A leucine on a strand of ribosome-binding factor A offers a binder an oily side chain to grip, right beside backbone available for hydrogen bonding. Our 79-residue minibinder covers this strand and a neighboring helix. Every structure and binding outcome here is a computer prediction, not a measurement.

The target: MFLEEKLCLKKNMGRLAQDMKREVIAIIGRLKDPRLEGGLLTVTRLDVTPDLDVAKVYVSVMGREDGPKPAIEALNRAAGHVRTEVSKKMHIRKAPRFIFVEDDGAAYAAHINELLRTLNVNGDAEETSQPEETEE

The starting binder: SAREAVRELRRFAKVLPRFRPFIRKIARRYDEGADADNIILAANQLKKMAEKRIRESSGPSRYDYRLARVSQELIRELQ

The predicted pose of the binder on its target:
């Protein structure tokens, strides 16, 4: 695959993912499922496979006493409805399967930074003293 | 304007600590130029939280009503 062809495919998939993300956001905002009430949902990323088989939707959830998991489970129970609505709105024959996952990128980054800190023990007397972003 | 609505929401963060993390998230996303659809989604959820407090409270706060209204204004300005 030539570079220009790869860039073209990447641009098309990026545009498609953004358009799909917009539609998914609108659809989940209209869901009337009581299990989605409470807290704040943000769709932070949508990754779709080039063959449109699967789209992974990253959702940040905050401010729920029962944690993020019940909201993610409710979104996944609605995934079939979301698929149908996306297919209709975007006029595509085969919308992908939507899989909603918690966006936990901050926790992953904190874990990696902690691992890097333990590897840098000998040469760094100051320790990594910059406080990590633990805002909640 | 949307900017004015976000400014008004920030004022609520000072008097409504319960909603402060949510308001700050919305305001930060707005300042960063986040997707308007996500800001609308978050504002609608904030509005619904305020409306739920109004329904379930024996004496709802005027701040709950005002928060719901400003959240709706932000939605309208971004649509």
């Amino acid at each position: 695959m030539f570079l220009e062809e790869k860039l073209c495919l990447k641009k098309n998939m990026g545009r498609l993912a953004q358009d799909m993300k917009r539609e998914v956001i609108a659809i989940i905002g209209r869901l009337k499922d009581p299990r989605l009430e409470g807290g704040l949902l943000t769709v932070t990323r949508l990754d779709v496979t080039p063959d449109l088989d699967v789209a992974k939707v990253y959702v940040s959830v905050m401010g729920r006493e029962d944690g993020p998991k019940p909201a993610i489970e409710a979104l996944n129970r609605a995934a079939g409805h979301v698929r149908t609505e996306v297919s209709k709105k975007m006029h595509i024959r085969k919308a992908p399967r939507f899989i909603f996952v918690e966006d936990d990128g901050a926790a992953y980054a904190a874990h990696i930074n902690e691992l890097l800190r333990t590897l840098n023990v000998n040469g760094d007397a100051e320790e990594t003293s910059q406080p990590e972003e633990t805002e909640e | 304007s949307a900017r004015e609505a976000v400014r008004e929401l920030r004022r609520f963060a000072k008097v409504l600590p319960r909603f402060r993390p949510f308001i700050r998230k919305i305001a930060r996303r707005y300042d960063e130029g986040a997707d308007a659809d996500n800001i609308i989604l978050a504002a609608n959820q904030l509005k619904k939280m305020a409306e739920k407090r109004i329904r379930e409270s024996s004496g709802p706060s005027r701040y709950d009503y005002r928060l719901a209204r400003v959240s709706q204004e932000l939605i309208r300005e971004l649509q």

The binder's second helix sets Phe22 against that leucine, target Leu40. Its third helix runs across target Ile25, Ile28 and the strand, where binder Asn38 and Gln45 hydrogen bond to the backbone of target Val43 and Leu41, respectively. Note that both chains have a Leu41.

Is A42N predicted to harm or help the complex? It helps, by a lot. Binder Ala42, on the third helix, rests against target Leu40. Asparagine keeps that contact and adds a hydrogen bond to the backbone of target Leu41, which probably outweighs some packing lost by binder Asn38 and Leu41. This variant becomes the working design.

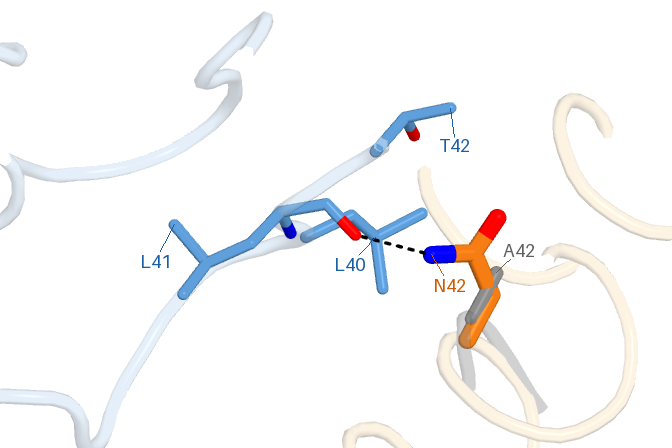
A42N, with the old side chain in gray, the new one in orange, and target Leu40, Leu41 and Thr42 in blue. In every panel, a dashed line is a polar contact in that particular model; only those that persist from model to model count as bonds in the text.

What happens to binding with F22V/N42W? Predicted binding falls sharply. Binder Phe22 had covered target Gly39, Leu40, Met62 and Gly63, while Asn42 bonded to the strand. The variant cannot be placed reliably, so we can only suspect that valine leaves a gap or tryptophan crowds the strand.

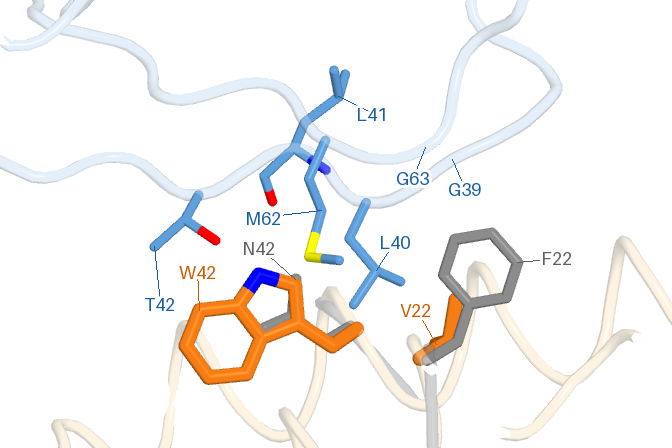
F22V/N42W overlaid on the earlier pose, near target Leu40, Leu41 and Met62.

Is N38W/K48W predicted to bind more strongly? No, it appears far weaker. On the binder's third helix, Asn38 and Lys48 had hydrogen bonded to the backbone of target Val43 and Gly29. No dependable arrangement emerges with the tryptophans, whose bulky rings may be poor substitutes for those polar tips.

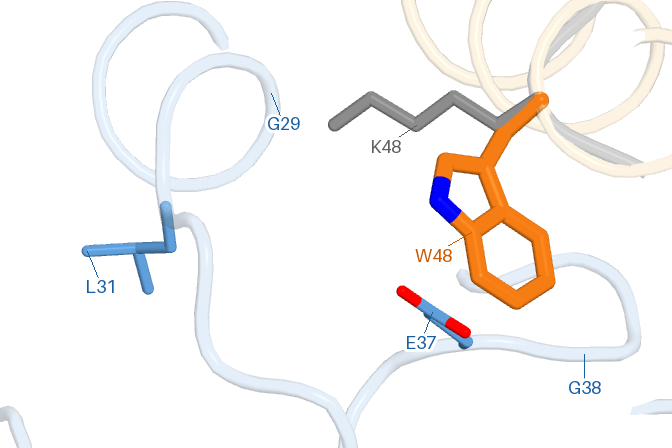
K48W overlaid on the earlier pose, near target Gly29, Leu31, Glu37 and Gly38.

True or false: N38E/L41F weakens predicted binding? True, and severely. At binder position 41, phenylalanine keeps leucine's contacts with target Ile25 and Ile28 and also reaches target Gly29 and Leu41. Binder Glu38 still touches target Thr42 but loses the bond to Val43. Glutamate lacks asparagine's hydrogen bond donor, a plausible cause, though either mutation could be responsible.

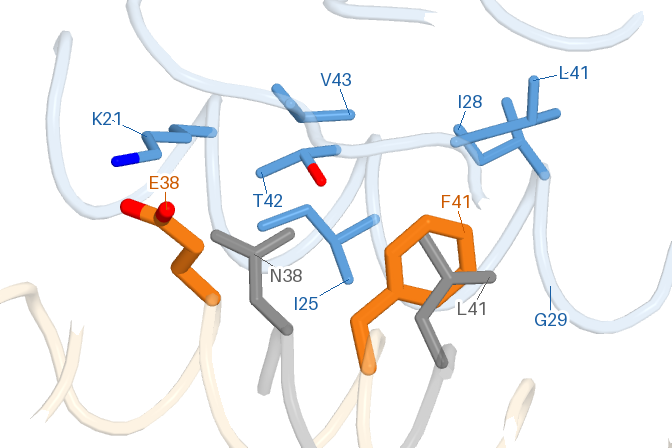
N38E/L41F among target Ile25, Ile28, Thr42 and Val43.

How does K25R/L41I fare against the working design? Much worse, in the prediction. On the binder's second helix, Arg25 keeps lysine's contacts with target Leu40 and Met62 and adds a hydrogen bond to Ser60. Binder Ile41 trades target Ile28 for Gly29, the binder shifts, and its Phe22 leaves target Gly39. An extra hydrogen bond is no guarantee of a better overall fit.

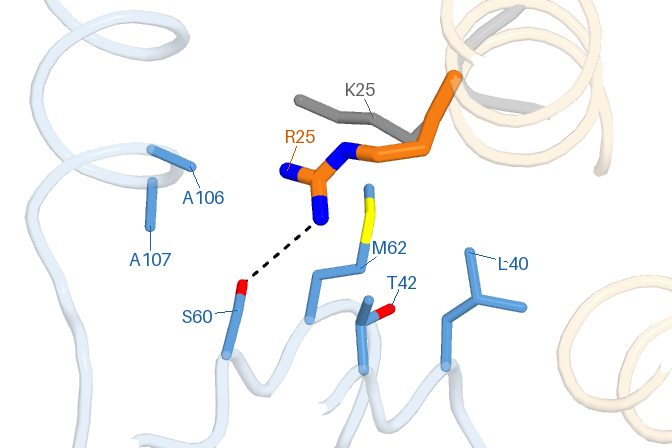
K25R near target Leu40, Ser60 and Met62, with the old binder overlaid on the new pose.

Might N42G/K52F bind more poorly? Yes, far poorer binding is expected. Without a side chain, binder Gly42 loses the bond to target Leu41 and only grazes Leu40; glycine also tends to loosen helices. Binder Lys52 had just brushed target Glu37, and phenylalanine finds no lasting partner. Given the A42N result, losing the asparagine is the likelier cause.

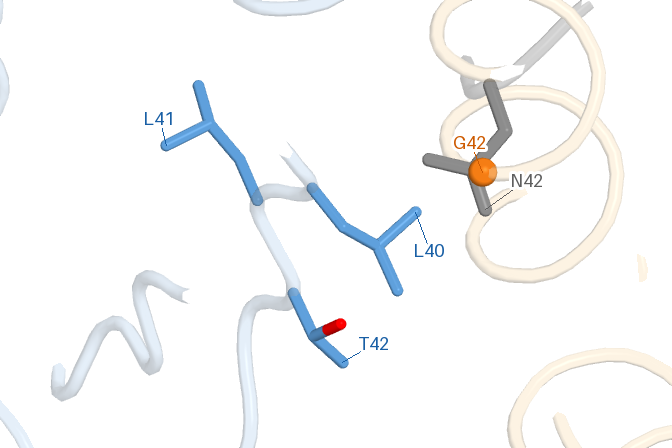
N42G beside target Leu40, Leu41 and Thr42.

Is Q45D/K48Q harmful or helpful? Very harmful, as modelled. Binder Gln45 had lain against target Leu40 and Leu41, bonding to the latter's backbone, while binder Lys48 bonded to target Gly29. Aspartate is shorter than glutamine and cannot donate a hydrogen bond, but the variant's placement is too uncertain to confirm that explanation.

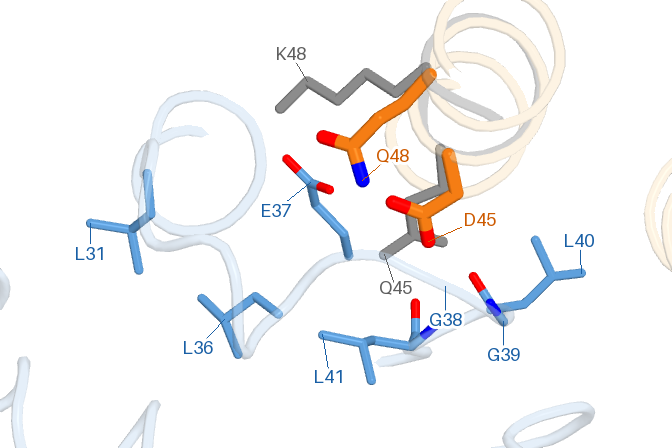
Q45D/K48Q overlaid on the earlier pose, near target Leu31, Glu37, Leu40 and Leu41.

Suppose D37A/N44I goes in: what happens to binding? It is predicted to increase. On the third helix, binder Ala37 keeps target Ile25 but gives up aspartate's salt bridge to Arg22. Binder Ile44 merely skims target Gly29, where asparagine had a backbone hydrogen bond, and binder Asp35 loses its salt bridge to target Lys21. These losses do not explain the gain; perhaps the new residues suit a helix better. Both mutations join the working design.

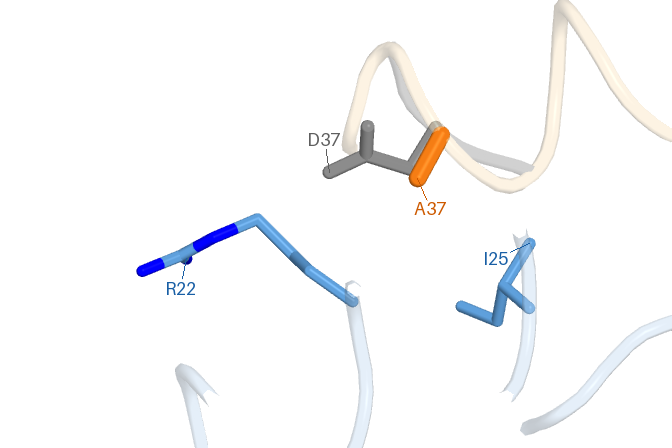
D37A facing target Arg22 and Ile25.

Is F22Y/I44W predicted to bind more strongly? No, much more weakly. Binder Tyr22 gains a hydrogen bond to the backbone of target Gly63 but loses Gly39, and binder Trp44 presses on target Gly29, which isoleucine had hardly reached. Burying a hydroxyl or accommodating a large ring may be costly, though the contacts leave the cause open.

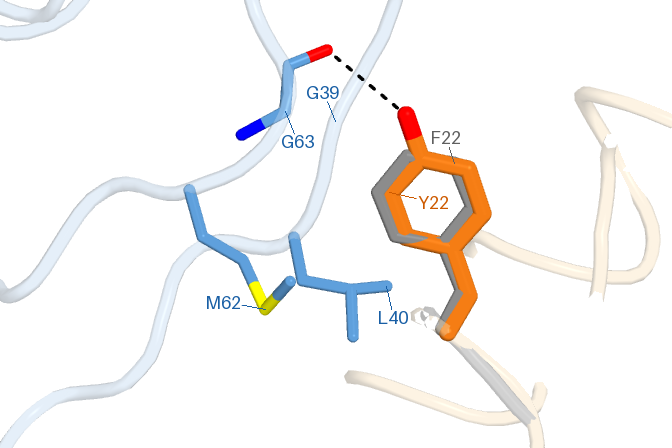
F22Y with target Gly39, Leu40, Met62 and Gly63.

True or false: K25Q makes a weaker binder? False; predicted binding barely shifts. Glutamine lies against target Leu40 and Met62 just as lysine does, suggesting that binder position 25 needs no positive charge. The working design keeps its lysine.

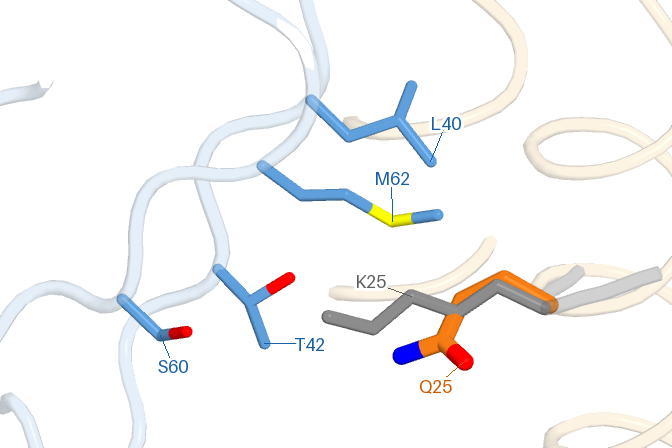
K25Q with target Leu40, Thr42, Ser60 and Met62.

How does R10K compare with the working design? Their predicted binding is about equal. Position 10 is on the binder's first helix, where neither arginine nor lysine consistently touches the target, and the swap preserves the charge. It is not carried forward.

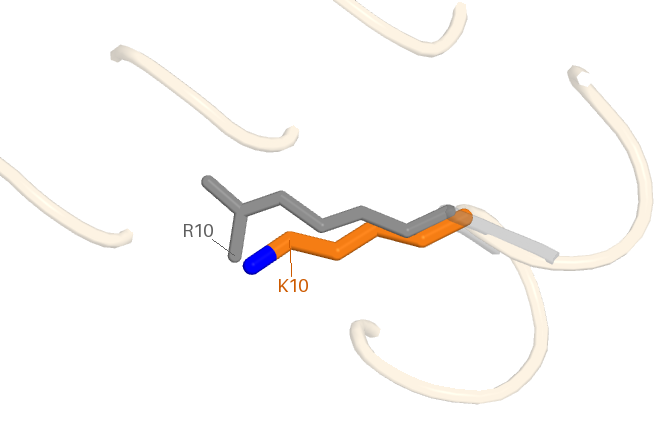
R10K, with no target residue near enough to draw.

Might A34R be expected to bind more poorly? No, binding should be similar. This position sits in a binder loop, and even arginine's long, charged side chain finds no stable contact with the target. Alanine stays.

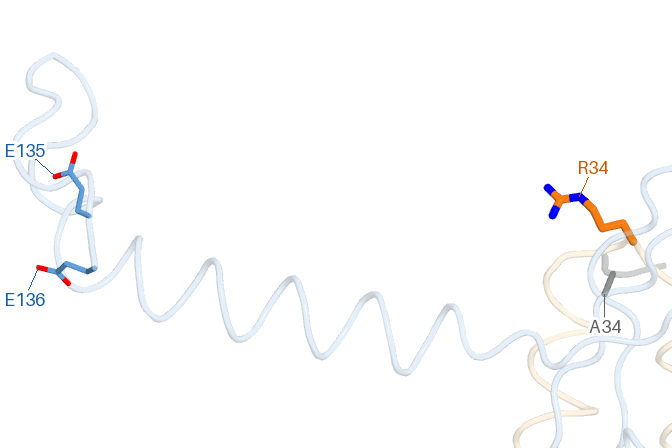
A34R with target Glu135 and Glu136.

Does Q45Y/M49V harm or help the modelled complex? It harms it greatly. Binder Tyr45 spreads onto target Ile28 and Leu36, moving its backbone hydrogen bond from target Leu41 to Ile28. Binder Val49 touches target Gly38 instead of Gly39, which binder Phe22 also loses. Elsewhere, binder Asn42 gains a bond to target Thr42, and binder Arg55 a salt bridge to target Glu37. The original hold on the strand and adjoining loop may matter more than these additions.

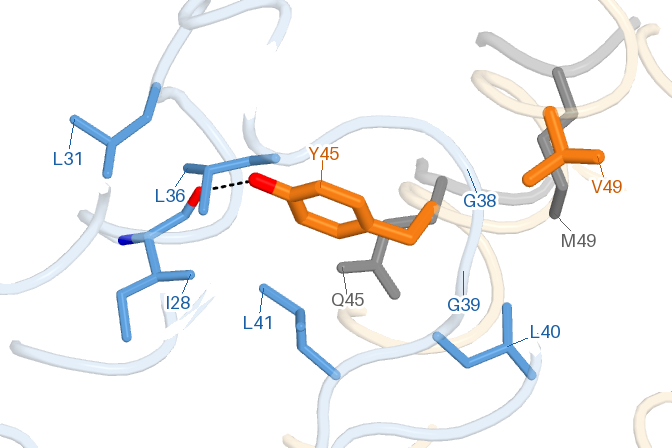
Q45Y/M49V among target Ile28, Leu36, Gly38, Gly39 and Leu41.

What does I26A/K52R do to binding? Computed binding drops steeply. Binder Ile26, on the second helix, had lightly touched target Leu40, and alanine falls short of it. Binder Arg52, like lysine, scarcely meets target Glu37. Yet the binder moves, and its Asn42 loses the bond to target Leu41. Ile26 may brace the interface from behind, although this pair cannot establish that.

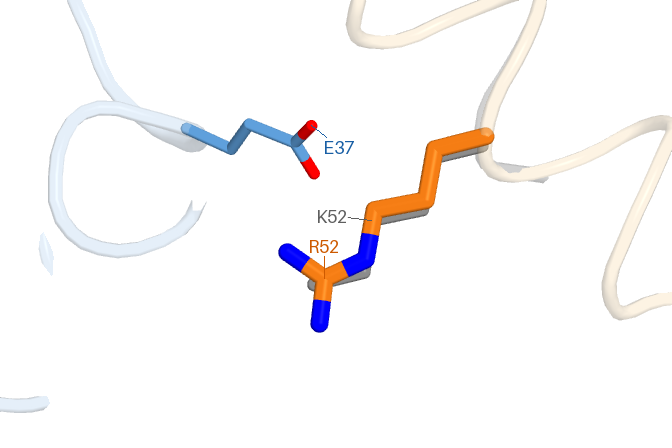
K52R near target Glu37.

Is F12L/K25Q predicted to bind more strongly? Yes, it appears stronger. Binder Gln25 again preserves the contacts with target Leu40 and Met62, while neither phenylalanine nor leucine at position 12, on the first helix, steadily touches the target. Since K25Q alone is neutral, the gain seems to need F12L, by itself or in combination. Interface contacts do not explain it, but packing within the binder might. Both mutations are kept.

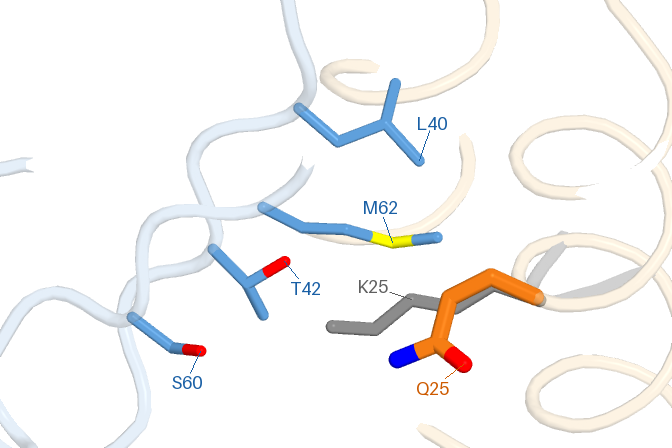
K25Q beside target Leu40, Thr42, Ser60 and Met62.

True or false: A37V weakens predicted binding? True, it becomes weaker. In this working design, binder Ala37 sits against target Arg22 and Ile25. Valine touches the same residues, but the binder shifts. Its branched side chain may fit less comfortably here, and it is also less favorable in a helix.

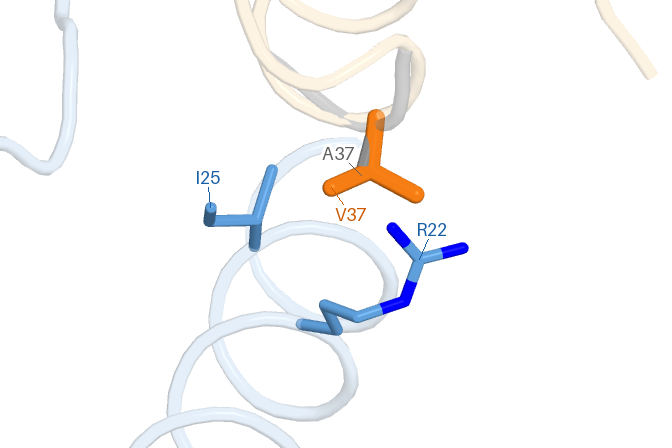
A37V facing target Arg22 and Ile25, with the old binder overlaid on the new pose.

The best design overall carries F12L/K25Q/D37A/A42N/N44I. It is predicted to bind far better than the start, with a confidently modelled interface.

Its sequence: SAREAVRELRRLAKVLPRFRPFIRQIARRYDEGADAANIILNAIQLKKMAEKRIRESSGPSRYDYRLARVSQELIRELQ

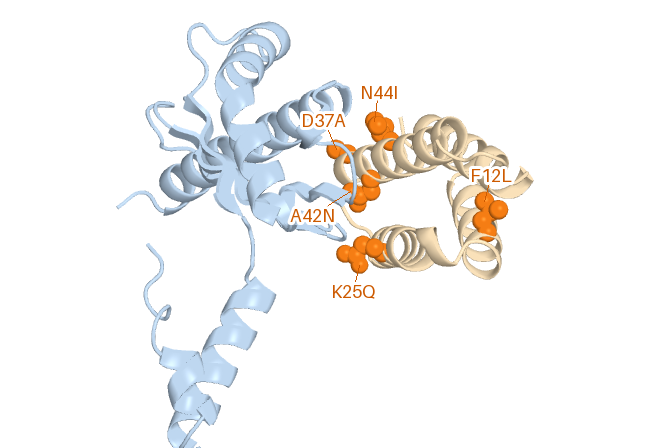
The final complex, with the target in pale blue, the binder in pale orange, and side chains that differ from the start as orange spheres.

So what does this target want? The predictions favor a row of amides facing its strand: binder Asn38 bonding to the backbone of target Val43, and binder Asn42 and Gln45 to that of target Leu41. The evidence is cleanest for Asn42, since the others change only alongside another mutation.

Around that row, they favor well-fitted hydrophobic side chains: binder Phe22 over target Leu40 and Met62, binder Leu41 against target Ile25 and Ile28, binder Met49 on target Gly39, and a small alanine at binder position 37. At the edges, binder Arg29 bonds to target Thr42, binder Asp35 pairs with target Arg22, and binder position 25 accepts lysine or glutamine.

The predictions argue against replacing the amide row with acids, large aromatics or glycine, and against valine at binder position 37. They also counsel caution at binder Phe22, Ile26 and Leu41, where every variant with a substitution fares much worse, even those that add contacts.